Mutating a nanobody against serine acetyltransferase

The target is serine acetyltransferase from Gammaproteobacteria.

Target sequence: MWELIFSDVYRWEGNKRITSLFKCFLKYKGFRFAIFLRFASSTANVPVINIISKLLYALAKIIYTTDINFRCSMGPGFRIHHVFCTTWGPGVKIGANFTALHNVTIAGVNDKYPQIGDNVYIGTGSCILGDVKIGNNVTVGAHTLVNKDVPDNAVVVGSPFRIISYKGSSNMIKNPLPL

Starting nanobody, numbered sequentially along the chain: QVQLVESGGGSVQAGGSLRLSCAASGNSLDFGVMGWFRQAPGKEREGVAALKTYTDDTYYADSVKGRFTVSLDNAKNTVYLQMNSLKPEDTALYYCAAAGVLRPSYRKFLENPDYWGQGTQVTVSA

Computed backbone of the complex, before any changes:
């Protein structure tokens, strides 16, 4: 758990110092939410502790008005901006250095959930739906519908999406963990 | 400390199948990549198969694609290697390996994983 939390600090501050941990906690509500998410996820199968962590997470979902299922798999270096009005389903799996804005839906269809690679950026108001794979180094523009597979390095926009370039996500991912 | 323990090795005729298991135990089991290496007599150790623990992504060496399948049981912290259509050239000492969650790259895993098992022998007779 602590390695994951400090991996998230790195995404905000560019380092893993303990002083940066306290700064992130005071400054960034997306980081605070990620702590609750990672605590619920890491303790989901630890008796007694899982009751406490689930209650805290239920409260966090109310406070931040956000419904990310803690059984969603989240890789290291998670960064979410403006954590608000966001819903991600339990079968969603997400790689390293994920960056998302607010109002993002990532949901399954017929119990099949999106799978998302490393270094992916999701713009505000986008929907990722069903049995789709988003590759590595992908940028999803604002208000984009993703309902089919997205290849590595693609920049996609629109509803339904179209590929507008293969320039990747490096200009959108701040302080990426070295992979 | 972290300990990786392989099991399931043995002898089999060409065309046969084996399933290897690798159980992880220890205080901090936050892995980013888990997988398998092998070393045949007189050869250098090579990566065989790996997976990222937080997605469904997998890696296979070209020599085993379509024949071997790597899988993970997160609840048991156990990685498996299903080896089908075995050939005599698959004879080797097979090692389980893992990299910490902050190193979620196949490239870095294949160069220098953080943890190694002791190995289990697989022998394929003609």
């Amino acid at each position: 758990m602590w390695e994951l939390i400090f991996s998230d600090v790195y995404r905000w501050e560019g380092n893993k110092r303990i002083t940066s941990l306290f700064k992130c906690f005071l400054k960034y509500k997306g980081f605070r939410f990620a702590i609750f998410l990672r605590f619920a996820s890491s303790t989901a199968n630890v008796p007694v502790i899982n009751i406490i962590s689930k209650l805290l997470y239920a409260l966090a979902k109310i406070i931040y008005t956000t419904d990310i299922n803690f059984r969603c798999s989240m890789g290291p270096g998670f960064r979410i901006h403006h954590v608000f009005c966001t819903t991600w389903g339990p079968g969603v799996k997400i790689g390293a250095n994920f960056t998302a804005l607010h109002n993002v839906t990532i949901a399954g269809v017929n119990d099949k959930y999106p799978q998302i690679g490393d270094n992916v950026y999701i713009g505000t108001g986008s929907c990722i739906l069903g049995d789709v794979k988003i590759g590595n180094n992908v940028t999803v523009g604002a208000h984009t519908l993703v309902n089919k597979d997205v290849p590595d390095n693609a920049v996609v926009v629109g509803s339904p999406f179209r590929i507008i370039s293969y320039k990747g996500s490096s200009n959108m991912i701040k302080n990426p963990l070295p992979l | 400390q972290v300990q990786l323990v392989e099991s399931g090795g043995g002898s089999v005729q060409a065309g046969g199948s084996l399933r290897l298991s690798c159980a992880a135990s220890g205080n901090s089991l936050d892995f980013g990549v888990m997988g398998w290496f092998r070393q045949a007599p007189g050869k250098e150790r090579e990566g065989v198969a790996a997976l990222k623990t937080y997605t469904d992504d997998t890696y296979y060496a070209d020599s085993v694609k379509g024949r071997f399948t790597v899988s993970l049981d997160n609840a048991k912290n156990t990685v498996y290697l299903q080896m089908n259509s075995l050939k005599p050239e698959d004879t080797a000492l097979y090692y389980c390996a893992a990299a910490g969650v902050l190193r979620p790259s196949y490239r870095k895993f294949l160069e220098n994983p953080d943890y190694w098992g002791q190995g289990t022998q697989v022998t394929v007779s003609a």

All structures and binding outcomes here are predicted; none is measured.

In round 1, V101H+P104R is a large setback for predicted binding. In the starting binder's CDR3, V101 rests against target E3, L4 and P76, and P104 against target P76, A96 and L179. The variant cannot be placed reliably. Larger polar side chains may suit this mostly nonpolar surface poorly, though neither mutation can be blamed alone.

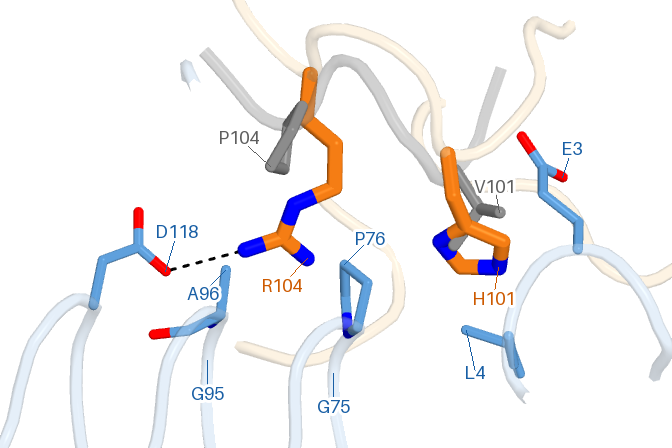
V101H+P104R near target E3, L4, P76 and A96, with old side chains gray, new ones orange and target residues blue. Dashes in these pictures mark polar contacts in a single prediction; the description keeps to bonds found in a majority of the models.

In round 2, L102T+P104Y makes the modelled binder far stickier. L102 lies against target E3 and S7, whereas threonine only grazes target E3, K16 and P178. Y104 keeps target P76 and A96 and trades L179 for G95 and D118. Binder Y54 also gains target L4, and binder K108 hydrogen-bonds to the target's P178 backbone. The broad tyrosine ring plausibly helps, but the credit belongs to the pair. This variant becomes the parent, the design that subsequent mutations build on.

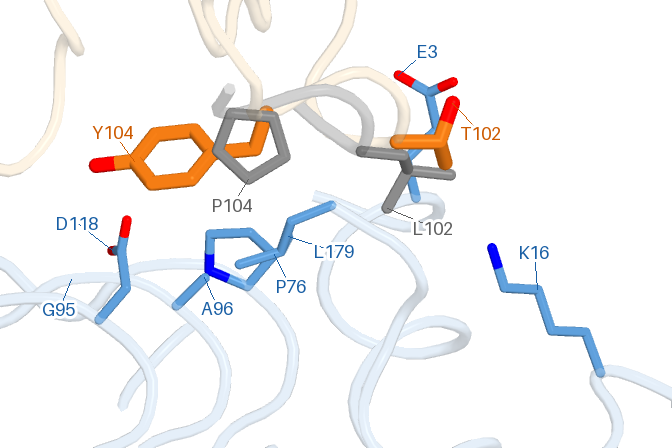
L102T+P104Y near target E3, K16, P76, G95, A96 and D118.

Predicted affinity for Y54D+S105K, in round 3, is severely compromised. The parent's Y54, in CDR2, covers target L4, M74, G75 and P76, while its S105 touches target L179. No dependable pose emerges, perhaps because both mutations put charge against nonpolar groups.

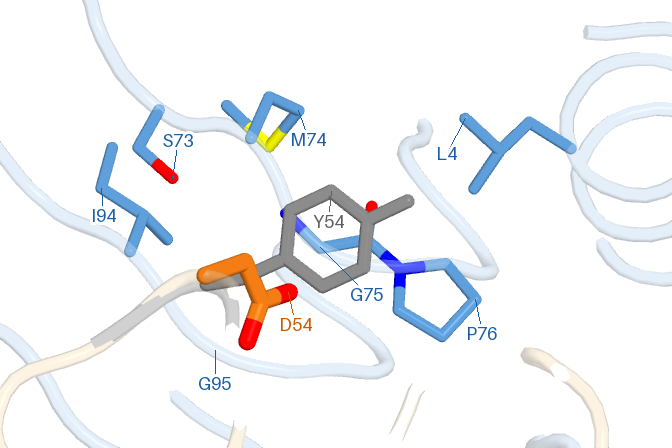
Y54D laid onto the parent's pose, near target L4 and S73 to P76.

For Y54F, round 4 predicts improved binding. Phenylalanine retains the contacts with target L4, M74, G75 and P76, along with the backbone hydrogen bond to target S73. These unchanged contacts do not explain the gain, although losing the hydroxyl may make the ring easier to bury. F54 is carried forward.

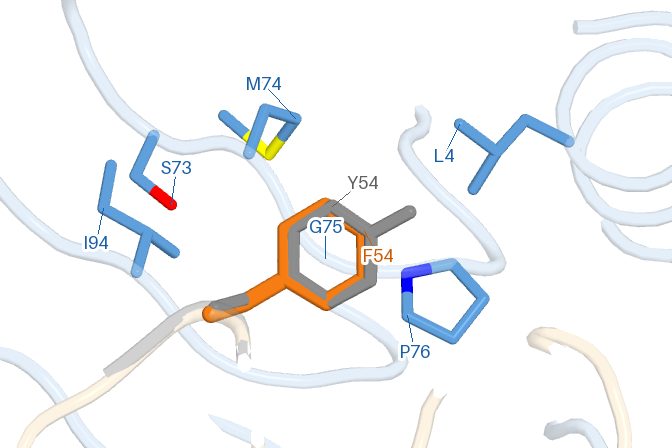
Y54F beside target L4, S73, M74, G75 and P76.

Introducing F54A in round 5 sharply lowers predicted affinity. Alanine keeps the backbone hydrogen bond to target S73 but loses everything the ring touched. Contacts come and go elsewhere too, yet the simplest reading is that the backbone bond cannot stand in for the ring's nonpolar surface.

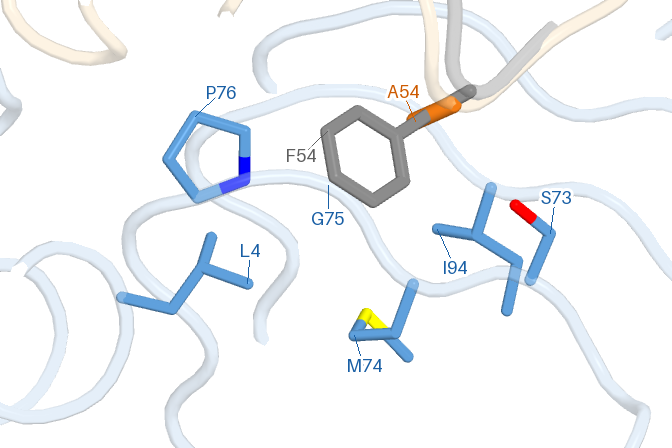
F54A beside target L4, S73 to P76 and I94.

In round 6, F54N+V101N is a major setback for modelled binding. In the parent, both side chains meet target L4, and V101 also meets target E3. The variant has no convincing placement, possibly because polar amides make poor partners for the leucine.

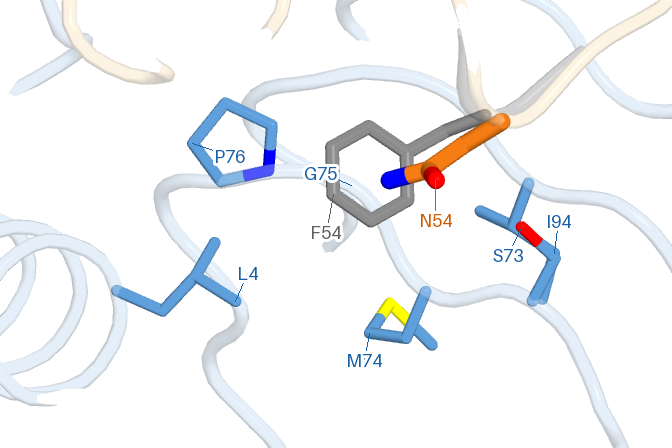
F54N laid onto the parent's pose, near target L4, M74 and P76.

In round 7, Y104W leaves the binder less sticky in the prediction. Tryptophan keeps target P76, G95 and A96, reaches target D118 and L179, and hydrogen-bonds to D118. However, binder F54 loses target P76 and binder T55 loses target I94. The larger ring seems to gain local contacts at the expense of CDR2.

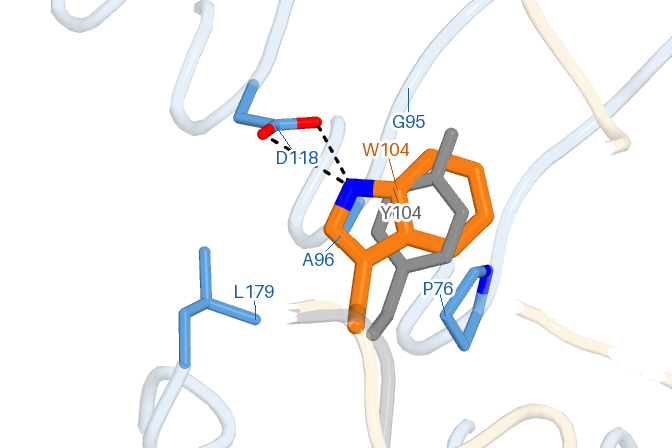
Y104W among target P76, G95, A96, D118 and L179.

Expected affinity for F54Y+Y104S, in round 8, is essentially unaltered. Y54 lacks phenylalanine's contact with target L4. S104 replaces ring contacts with a hydrogen bond to target D118, and both it and binder S105 form backbone hydrogen bonds with target L179. Since tyrosine at 54 fared worse than phenylalanine in round 4, these bonds may be compensating. The parent keeps F54 and Y104.

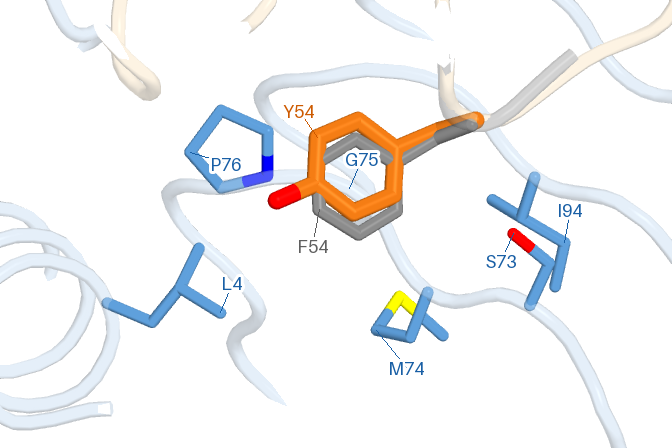
F54Y beside target L4, S73, M74, G75 and P76.

For F54L, round 9 predicts badly impaired binding. The parent's ring spans target L4 and M74 to P76, but with leucine no reliable pose is found. Hydrophobicity alone appears insufficient, and a flat ring probably fits over target G75 better than a branched side chain does.

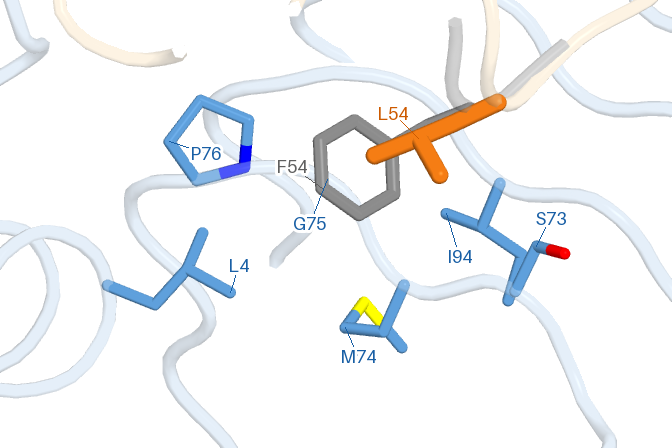
F54L near target L4, M74, G75 and P76.

Introducing D30G in round 10 leaves predicted affinity about where it was. This CDR1 position loses its hydrogen bond to the target's M1 backbone, while binder D56 gains contact and a backbone hydrogen bond with target Q115. Either the lost bond matters little or the changes offset each other. The mutation is not kept.

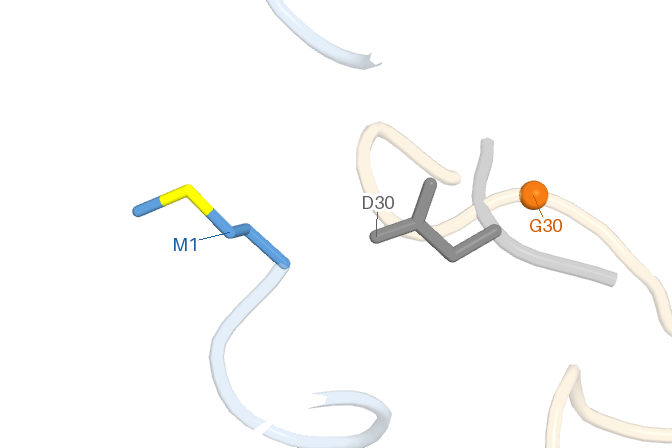
D30G near target M1.

In round 11, D30E is an improvement for computed binding. Glutamate preserves the hydrogen bond to the target's M1 backbone but brings its negative charge close to target E3. The contacts therefore offer no clear explanation, though the longer side chain may form the bond with less strain. E30 joins the parent.

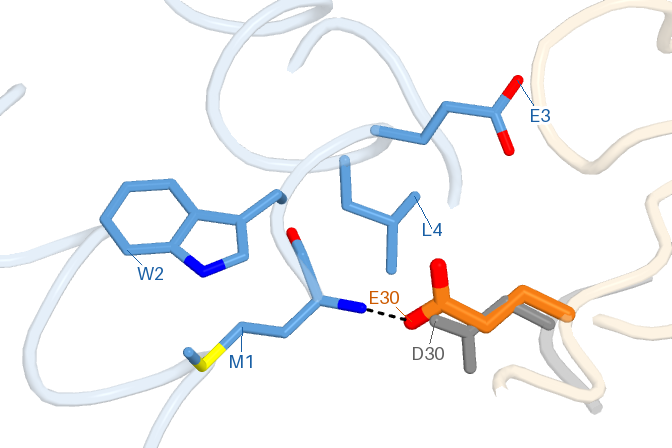
D30E beside target M1, W2, E3 and L4.

In round 12, F54L+K108W renders the modelled binder far less sticky, with no trustworthy pose. Besides the ring at 54, it removes a lysine that touches target L179 and hydrogen-bonds to the target's P178 backbone. F54L alone was similarly damaging, so the effect of K108W is unresolved.

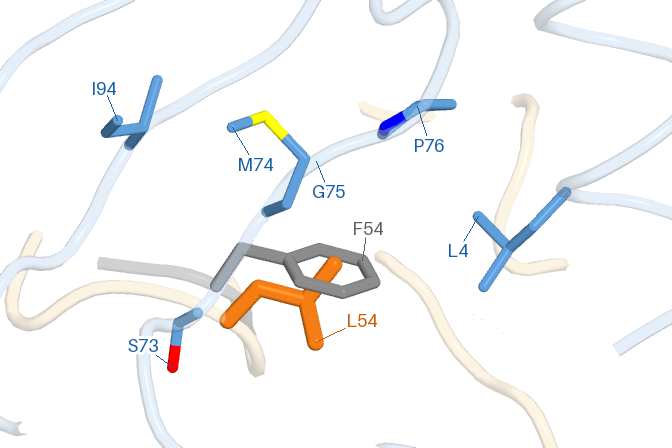
F54L beside target L4, S73 to P76 and I94.

Predicted affinity for T53V, in round 13, is reduced. Neither residue makes lasting contact with the target from this CDR2 position. Binder T55 loses target K93, while binder E30 gains contacts with target M1 and E3. The cause is unclear, but the threonine hydroxyl may help shape the loop that presents F54.

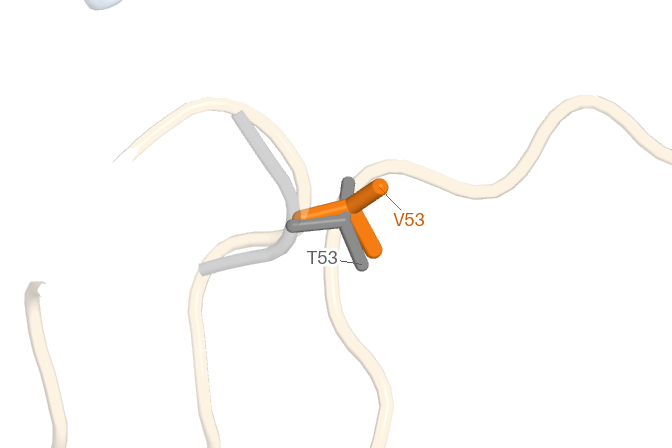
T53V, with no target residue close enough to draw.

For V101F, round 14 predicts much weaker binding. Phenylalanine keeps valine's contacts with target E3 and L4, adding target P76 and a backbone hydrogen bond to E3. Meanwhile, binder T55 loses target K93 and binder Y104 loses target G95. As in round 7, extra bulk may disturb the fit elsewhere.

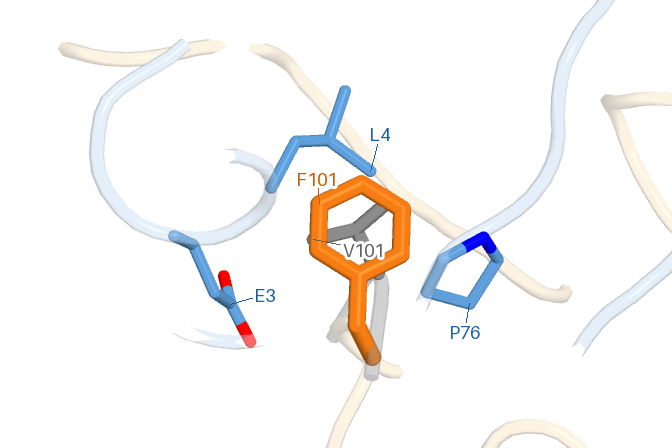
V101F against target E3, L4 and P76.

Introducing A99L in round 15 leaves expected affinity roughly unchanged. Neither side chain at this CDR3 position steadily engages the target, which probably explains the tolerance. Binder R107 gains a hydrogen bond to the target's L179 backbone without evident benefit, and the parent retains A99.

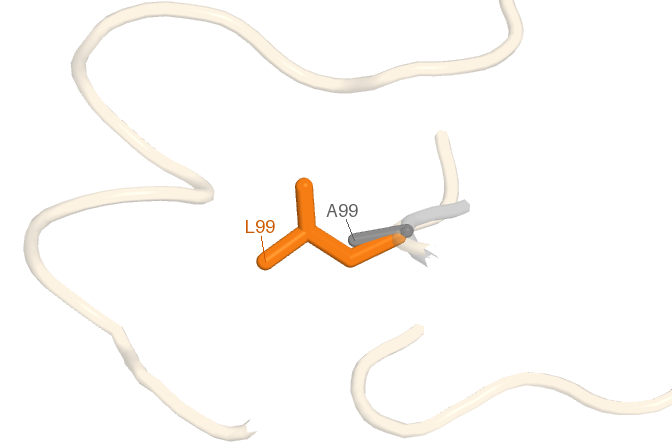
A99L, with no target residue near enough to show.

In round 16, T102G is a setback for predicted binding. Threonine's packing against target E3 gives way to a backbone hydrogen bond, and binder Y104 loses target D118. Glycine offers less surface and may also leave CDR3 too flexible.

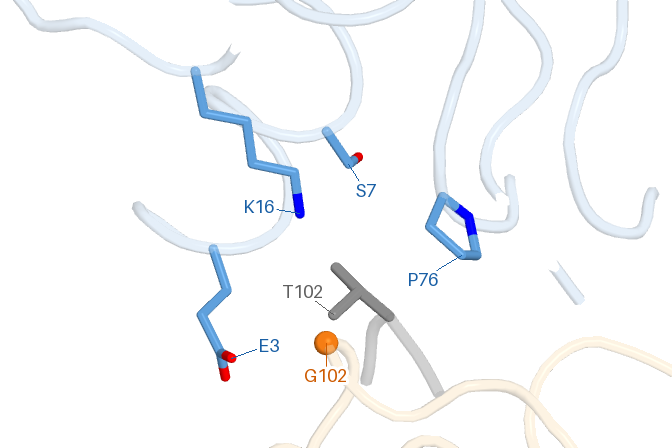
T102G near target E3, S7, K16 and P76.

In round 17, F54N+D56Y makes the binder much less sticky in the model, and its placement becomes uncertain. The parent's D56 forms a salt bridge with target K93 and hydrogen bonds with target Q115. Tyrosine cannot supply that charge, but losing the F54 ring could account for the result by itself.

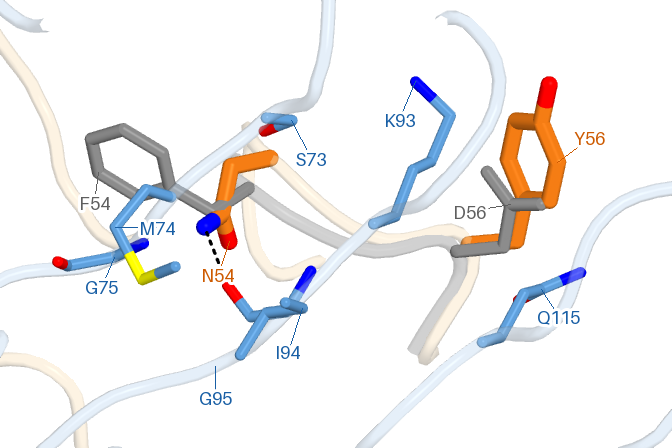
F54N+D56Y near target S73, M74, G75, K93 and Q115.

Computed affinity for V101W, in round 18, is greatly diminished. Valine touches target E3 and L4, whereas tryptophan occupies target L4, M74, G75 and P76 and hydrogen-bonds to target S73. The pose shifts: binder F54 leaves target L4 and gains K93 and I94, and binder E30 loses its bond to target M1. Tryptophan appears to compete with F54 for the same patch.

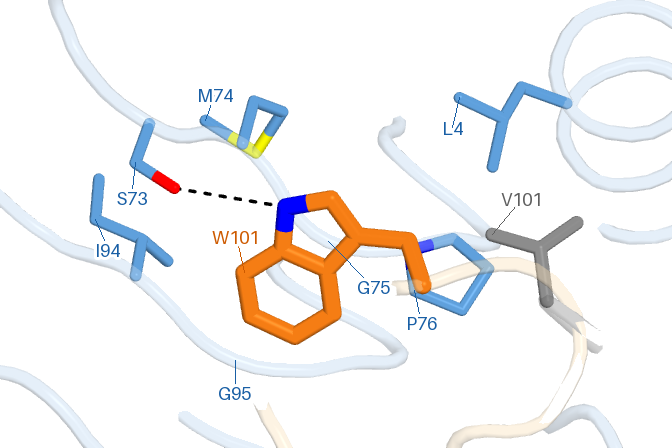
V101W near target L4, S73 to P76, I94 and G95.

The best design overall is the parent from round 11, D30E+Y54F+L102T+P104Y. It is predicted to bind far better than the starting nanobody, and its interface is modelled with confidence.

Final sequence: QVQLVESGGGSVQAGGSLRLSCAASGNSLEFGVMGWFRQAPGKEREGVAALKTFTDDTYYADSVKGRFTVSLDNAKNTVYLQMNSLKPEDTALYYCAAAGVTRYSYRKFLENPDYWGQGTQVTVSA

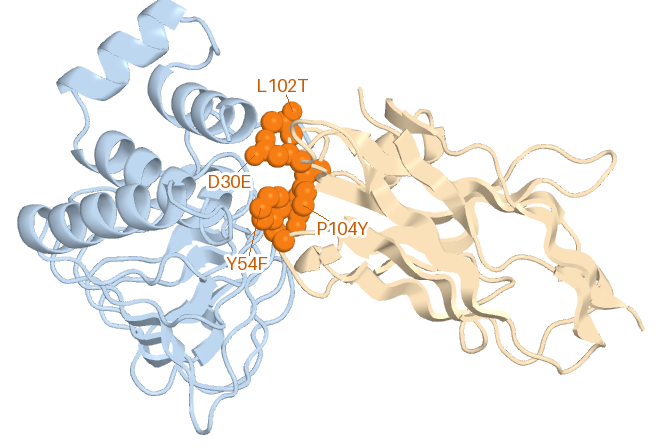
The final complex, with the target pale blue, the binder pale orange and the side chains that differ from the start as orange spheres.

The predictions favor, above all, an aromatic ring at binder position 54 over target L4 and M74 to P76, with phenylalanine the best of those tried. Beside it they favor compact, nonpolar valine at 101. Threonine at 102 and tyrosine at 104 help as a pair, meeting target E3 and the target's P76, G95, A96 and D118 surface respectively, though serine at 104 may offer a polar alternative. Glutamate is preferred at 30, by target M1, and threonine over valine at 53.

The final model also pairs binder K52 with target D118, binder D56 with target K93 and Q115, and binder K108 with target P178 and L179. These are reasonable to retain, although no round isolates their value. The predictions disfavor losing the ring at 54, glycine at 102, large aromatics at 101 and tryptophan at 104, even where the added bulk makes new contacts.